The starting design was a 122-residue nanobody with no well-defined predicted position on its target, a TfoX N-terminal domain-containing protein from Actinomycetes. Every structure and effect described here came from computation, and none was measured.

Target sequence: MAYDEVLADRITERLAPRGVTAKKMFAGLTFLWQDNAMANLYDEGLMVRVGPDRMTDALARPGAKPVIMRGTPQNGWVLLDEEILDDDVLDYWLEWAFDVTCDLPPKKPRTKGTKTK

Starting nanobody: QWQLVESGGGLVQAGGSLRLSCTASGFTGGVPFIGWYRQTAGNEREWVAFIIGSRKILYADSVKGRFTISRDNAKNTVYLQMNSLKPEDTAVYYCAAFTPGSSGGSPVYDYWGQGTPVTVSS

Modelled complex:
């Protein structure tokens, strides 16, 4: 299903200056920092990465819901309805997701035959 | 820099009413979340009512229809009007605000008041 293109533009304006890119993936739009997904925009709302260590804290925030895919909870992610995402709320959740995603290791292994430091 | 000060807690009989106030000072910008949590002994804090963004309001199911949150921007104050109080509403009520970070360190800041006890007697 299509995603809200106005919301997509609002997210892009906030994140592109930081080097975040966007890809159309499956039925949504995925925002990536150095090939790690930080957020996914679907017709159901905005999914943001909060990290597995902070799930309880994130779900205790007003308006945050678990991401359930085919009956399976997606650890480290929360779903936000579009109706709560005015500019201040959007900034709040995107800052969380960017911070968590910046601390992730690179998505792909380093080149073959070289040990990483 | 940011300070939240609650007032208005106390002892009240079941069926009664109480109004909590939370005055914010030192704020210089938008406040994406401001509202109320409560905590009973031995349990985690749970959110009760929040103003989200500029005008959206969420209530926990347990208080819908009984509690009303409002804001007076001239006084920089958020109110929680609690009506039809029940003994299970007994808790320490905390004002809370959550904002994006604007300086080095954490990108998200949590601000909490000291808490105001509310006791509802049967």
């Amino acid at each position: 299903m299509a995603y809200d293109e106005v919301l997509a533009d609002r997210i892009t304006e906030r994140l592109a200056p930081r080097g975040v890119t966007a890809k159309k993936m499956f039925a949504g739009l995925t925002f990536l920092w150095q090939d790690n997904a930080m957020a996914n925009l679907y017709d159901e709302g905005l999914m943001v990465r909060v990290g597995p260590d902070r799930m309880t804290d994130a779900l205790a925030r007003p308006g945050a819901k678990p991401v359930i895919m085919r009956g399976t909870p997606q650890n480290g992610w929360v779903l936000l309805d579009e109706e709560i995402l005015d500019d201040d709320v959007l900034d709040y959740w995107l800052e969380w997701a960017f911070d968590v995603t910046c601390d992730l290791p690179p998505k792909k292994p380093r080149t073959k035959g070289t040990k990483t430091k | 820099q940011w300070q939240l000060v609650e007032s208005g807690g106390g002892l009240v009989q079941a069926g009664g009413s109480l109004r909590l106030s939370c005055t914010a000072s030192g704020f210089t910008g938008g406040v994406p979340f401001i509202g109320w949590y409560r905590q009973t002994a031995g349990n985690e804090r749970e959110w009760v009512a929040f103003i989200i963004g500029s005008r959206k309001i969420l209530y926990a199911d347990s208080v819908k229809g009984r509690f009303t949150i409002s804001r007076d921007n001239a006084k920089n104050t958020v109110y929680l009007q609690m009506n039809s109080l029940k003994p299970e509403d007994t808790a320490v009520y905390y004002c809370a605000a959550f904002t994006p970070g604007s300086s080095g360190g954490s990108p998200v800041y949590d601000y909490w008041g000291q808490g105001t006890p509310v006791t509802v007697s049967s």

Residues are numbered sequentially along each chain, not by an antibody scheme. Each variant was built on, and compared with, the baseline: the best design up to that point.

## Variant 1: I52N

I52N put a polar asparagine in place of an isoleucine in the binder's CDR2, which had no assignable contacts. Against the baseline, predicted binding was weaker. The nanobody still had no settled placement, so contacts could not explain the drop, and I52 stayed.

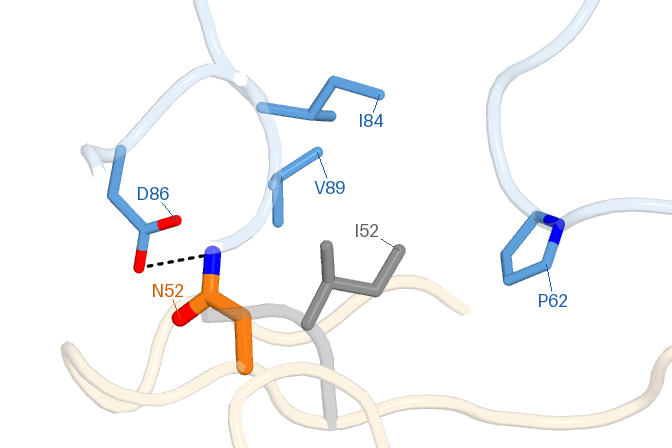
I52N near target P62, I84, D86 and V89, with the old side chain in gray, the new one in orange and target residues in blue. Throughout, dashed lines are the polar contacts of just the one model drawn; the text follows the consensus of the predictions, so the two can differ.

## Variant 2: P100L

P100L replaced a CDR3 proline, also without known partners, with leucine. As a result, predicted affinity increased. The nanobody now had a defined position, with L100 against D91, Y92 and E95 on a target helix. Leucine probably offered a better nonpolar surface to the tyrosine ring, and removing proline may have freed the loop. This became the baseline.

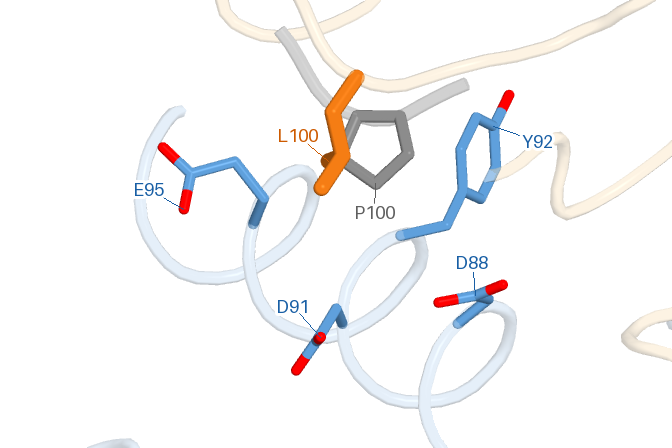
P100L with target D88, D91, Y92 and E95.

## Variant 3: D110L

The binder's D110, in CDR3, formed a salt bridge with target R61 but also lay near the like-charged target D57. With D110L, modelled binding worsened, and the complex lost its clear arrangement. The salt bridge was apparently worth more than any relief from repulsion, and D110 was kept.

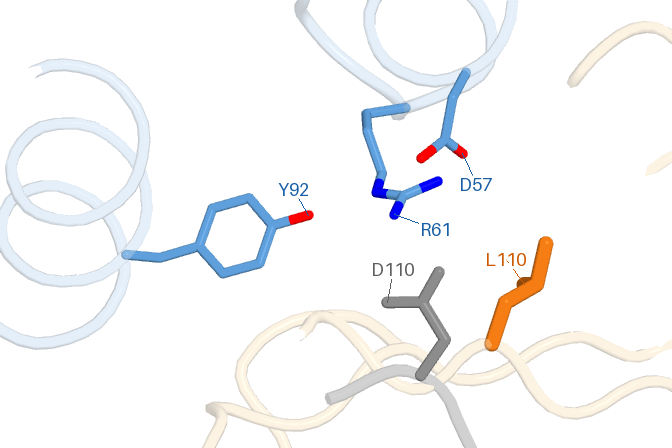
D110L with target D57, R61 and Y92.

## Variant 4: S54K

S54K lengthened a CDR2 residue that only grazed target D86. The substitution did not appreciably alter predicted binding. K54 made a backbone hydrogen bond to D86, and the binder's D110 no longer sat close to target D57. The lysine formed no salt bridge, which may be why it added little. It was not carried forward.

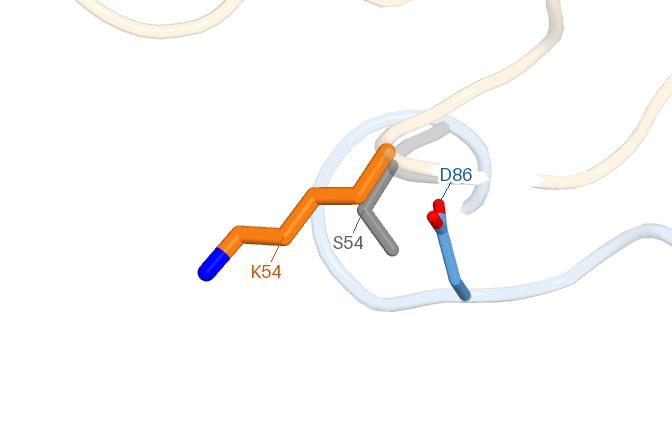
S54K beside target D86.

## Variant 5: F98Y

F98Y added a hydroxyl to a CDR3 ring that rested against target R61 and Y92. This variant was predicted to underperform the baseline by a wide margin, and could no longer be placed reliably. The space around the ring may be too snug for an extra polar group. F98 stayed.

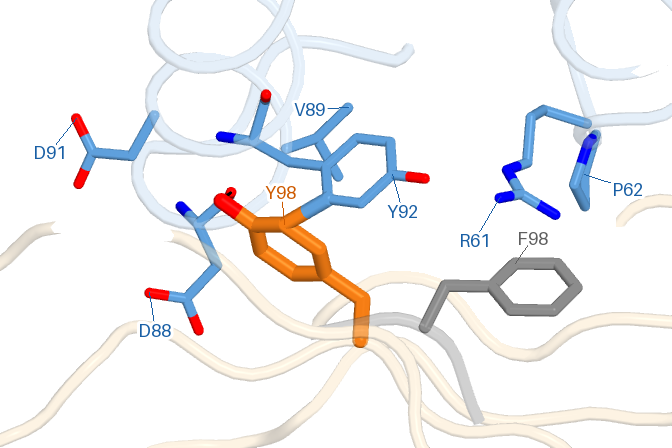
F98Y among target residues including R61, P62 and Y92.

## Variant 6: D110Y

D110Y put an aromatic ring where the binder's aspartate paired with target R61. The variant's expected affinity sank far below the baseline, and its position became uncertain. Like leucine, tyrosine could not supply the negative charge, and its bulk may have added to the cost. It was discarded.

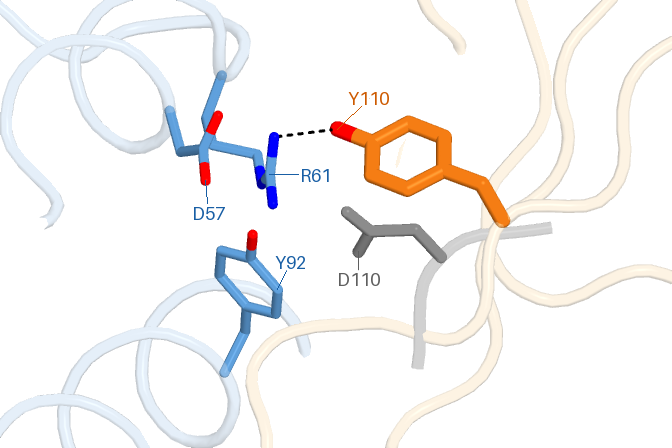
D110Y with target D57, R61 and Y92.

## Variant 7: F98V

F98V shrank the binder side chain lying against target R61 and Y92. Compared with the baseline, computed binding was much weaker, with no dependable docking arrangement. Valine is nonpolar but short and branched, so it probably could not reach across the same surface. The baseline was unchanged.

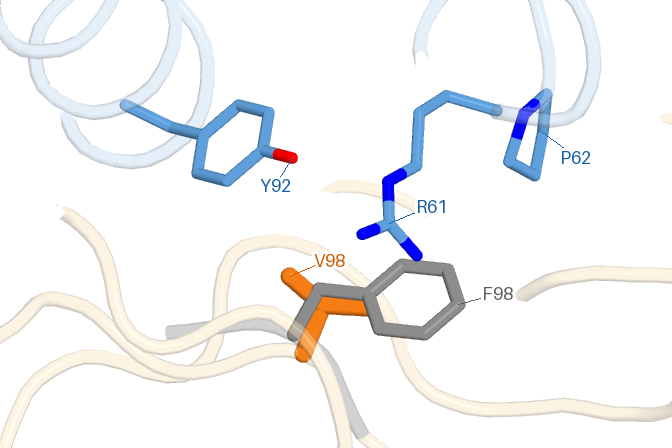
F98V with target R61, P62 and Y92.

## Variant 8: V108D/D110N

V108D/D110N moved a negative charge along CDR3, altering a valine that touched target Y92 and the aspartate paired with target R61. Predicted affinity decreased as a result, and the placement became unclear. Lost nonpolar contact, the lost salt bridge or both could have been responsible. Neither substitution was kept.

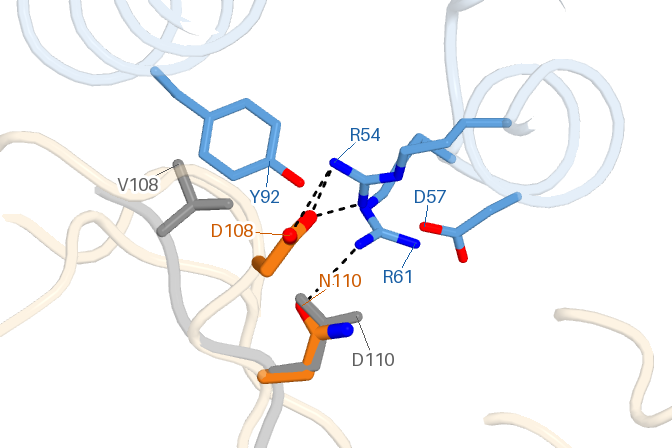
V108D/D110N with target R54, D57, R61 and Y92.

## Variant 9: V31A/L100P/D110N

V31A/L100P/D110N changed a CDR1 valine with no lasting target contact, the leucine on target D91, Y92 and E95, and the aspartate paired with target R61. Predicted binding worsened, and no clear complex emerged. Undoing the helpful P100L and removing the charge were both plausible causes, though their effects could not be separated. The set was dropped.

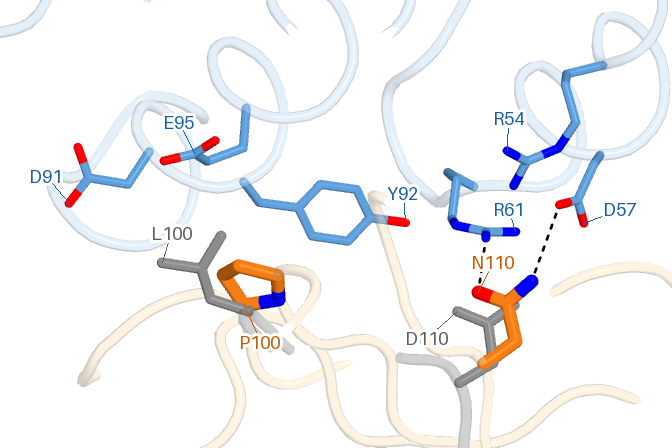
L100P and D110N with target R54, D57, R61, D91, Y92 and E95.

## Variant 10: V31N/V108L

V31N/V108L replaced two binder valines: V31 had no consistent partner, while V108 touched target Y92. Together, the substitutions boosted predicted binding. L108 reached target E95 and W96 as well as Y92, and the binder's L58 gained contact with target I84. N31 found no partner, which pointed toward the longer leucine as the cause without proving it. Both entered the baseline.

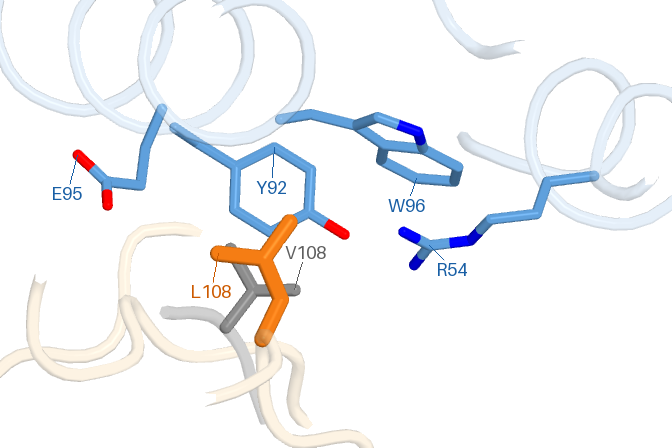
V108L with target R54, Y92, E95 and W96.

## Variant 11: L108N

L108N placed an amide where the binder's leucine lay across target Y92, E95 and W96. The nanobody carrying it was predicted to underperform the baseline. N108 still touched Y92 and W96 and made hydrogen bonds to target R54 and Y92, but lost E95. Those bonds probably did not repay the cost of taking a polar group out of water. L108 stayed.

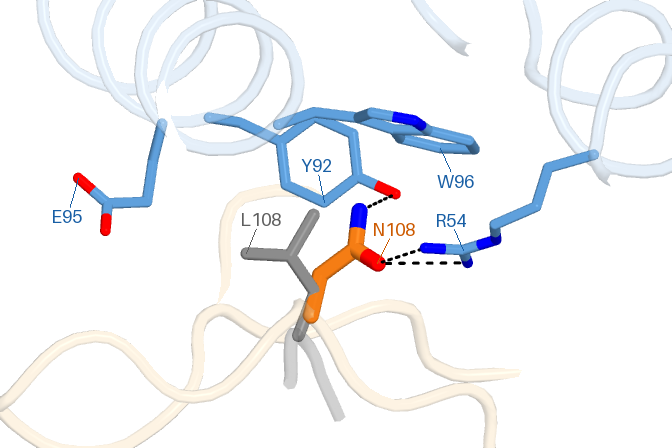
L108N with target R54, Y92, E95 and W96.

## Variant 12: F98G

F98G removed the binder side chain that met target R61 and Y92. Expected affinity fell far below the baseline, and the nanobody lost its defined position. Glycine likely left a gap and loosened the loop. It was not adopted.

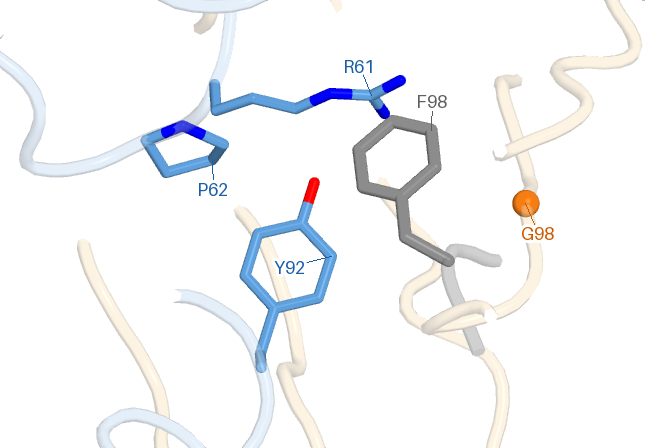
F98G with target R61, P62 and Y92.

## Variant 13: G30R

G30R put arginine at a CDR1 position with no regular target contact. Against the baseline, predicted binding was stronger. R30 lay against target D88 and D91 and formed salt bridges with both. Elsewhere, binder P32 gained contact with target V89, while binder L58 lost target I84. Matching this acidic patch with a positive charge probably drove the gain, and G30R was carried forward.

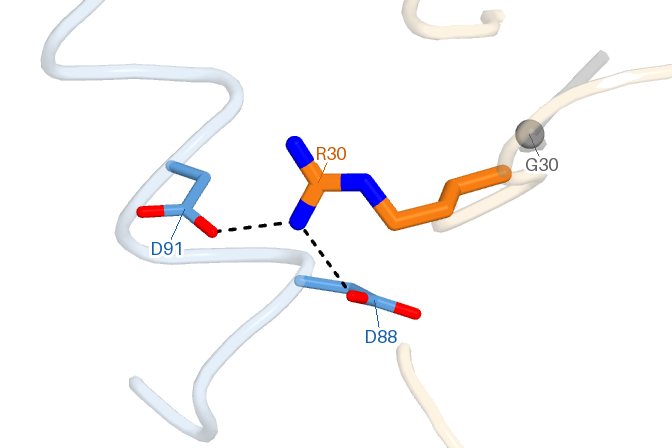
G30R with target D88 and D91.

## Variant 14: P32Y/S54N/L108M

P32Y/S54N/L108M altered all three binder loops. P32 sat against target D88, V89 and Y92, S54 by now had a backbone hydrogen bond to D86, and L108 covered Y92, E95 and W96. With these substitutions, computed affinity decreased sharply.

Y32 only brushed D88, N54 only brushed D86 and D88, and M108 lost E95. Binder R30 also lost its packing against D88 and D91. Binder L58 regained target I84 and G105 made a backbone hydrogen bond to E95, but these did not compensate. The bulky tyrosine may have displaced CDR1, although no substitution was tested alone. None was kept.

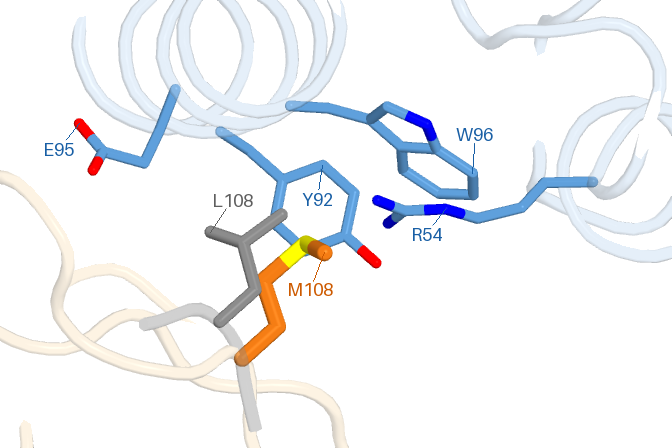
L108M with target R54, Y92, E95 and W96.

## Variant 15: F98D/L100A

F98D/L100A changed the CDR3 residues then touching target R61 and Y92, and D91 and Y92, respectively. Modelled binding worsened greatly, and the nanobody shifted on the target. D98 touched and hydrogen-bonded to Y92, but A100 hardly reached it. Binder R30 lost its packing against D88 and D91, and L108 came off Y92. Removing so much nonpolar surface probably undermined the interface, and the baseline stood.

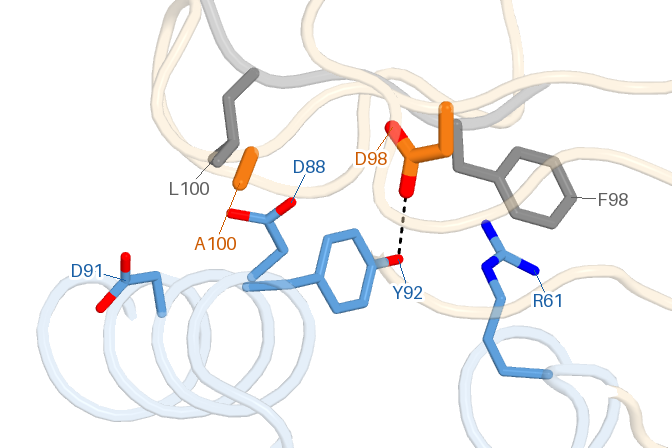
F98D/L100A with target R61, D88, D91 and Y92, the old binder overlaid on the new pose.

## Variant 16: N31V

N31V restored the original CDR1 valine where asparagine had no persistent target contact. In this binder, it boosted predicted binding and joined the baseline. V31 had no steady partner either, though binder D110 gained a hydrogen bond to target Y92. The effect may have been indirect, through loop shape. It also supported V108L as the useful half of variant 10.

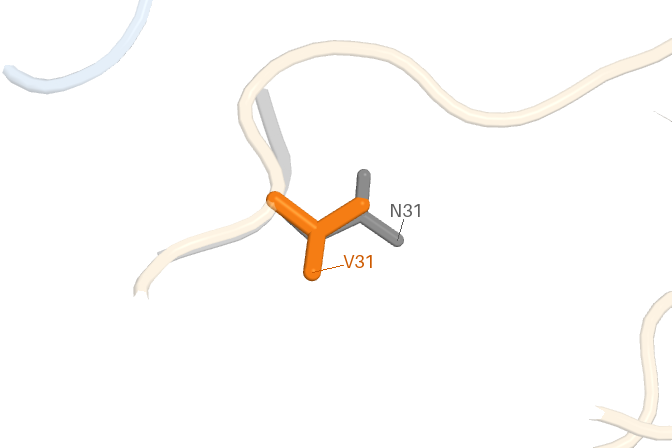
N31V, with no target residue near enough to draw.

## Variant 17: R55S/S106G/P107R

R55S/S106G/P107R changed one residue in CDR2 and two in CDR3. Of these, only S106 had a contact, a faint one with target E95. The variant was predicted to outperform the baseline and replaced it. G106 still only skimmed E95, and S55 and R107 had no stable partners, so the contacts neither explained the gain nor singled out a substitution.

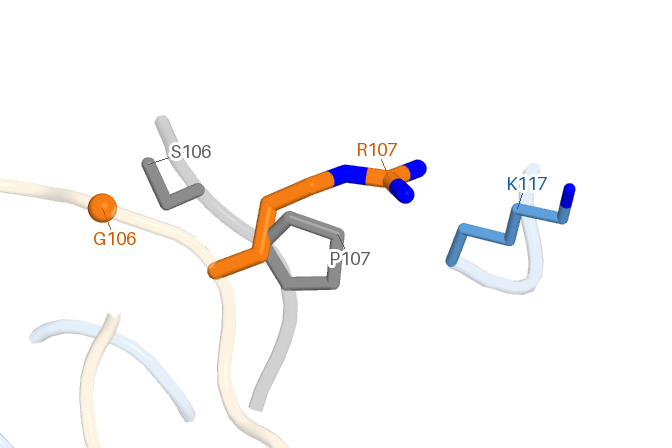
S106G and P107R with target K117.

## Variant 18: F98R

F98R exchanged the binder's ring against target R61 and Y92 for a long, positively charged side chain. Expected affinity sank far below the baseline. R98 still touched both residues but brought its charge close to R61, while binder D110 lost its hydrogen bond to Y92 and a salt bridge it had acquired with target R54. Repulsion and the loss of the ring probably both contributed. F98 was retained.

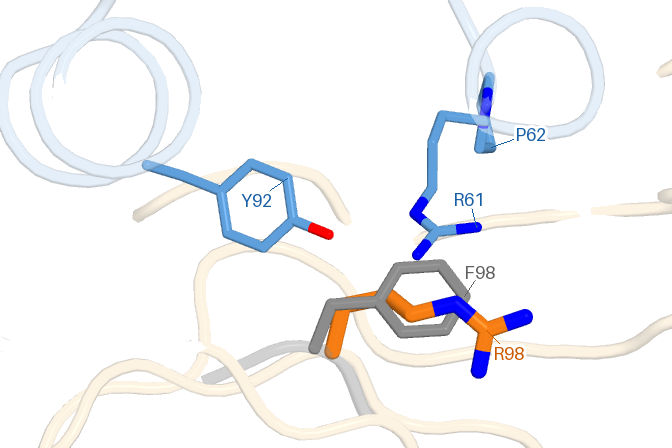
F98R with target R61, P62 and Y92.

## What this target wants

The best design was variant 17, carrying G30R/R55S/P100L/S106G/P107R/V108L relative to the start. It had far stronger predicted binding and a confidently modelled interface.

Final nanobody: QWQLVESGGGLVQAGGSLRLSCTASGFTGRVPFIGWYRQTAGNEREWVAFIIGSSKILYADSVKGRFTISRDNAKNTVYLQMNSLKPEDTAVYYCAAFTLGSSGGGRLYDYWGQGTPVTVSS

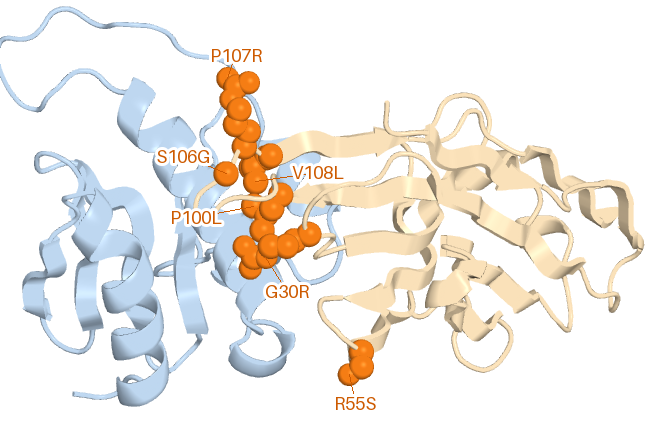
The whole final complex, with the target in pale blue, the binder in pale orange and side chains that differ from the start as orange spheres.

The predictions favored a binder that surrounds target Y92 with nonpolar side chains. In CDR3, that meant phenylalanine at 98, also touching target R61, and leucines at 100 and 108, extending to target D91, E95 and W96. In CDR1, P32 and F33 met the same tyrosine. Nearby, binder F33, W47, F50, I52 and L58 gathered around target P62. Binder Y37 and S54 added backbone-mediated hydrogen bonds with target A60 and D86, and K56 lay against target I84. Most of these supporting positions were never varied.

Around that core, the predictions favored complementary charges: arginine at binder position 30 for target D88 and D91, and aspartate at 110 for target R54 and R61, despite the nearby D57. Valine was preferred to asparagine at 31, even without direct contact.

They disfavored every tested replacement of F98, loss of the charge at 110, and asparagine in place of I52 or L108. At the core of this interface, a well-fitting nonpolar side chain was predicted to serve better than a polar one, even when the polar one made new hydrogen bonds.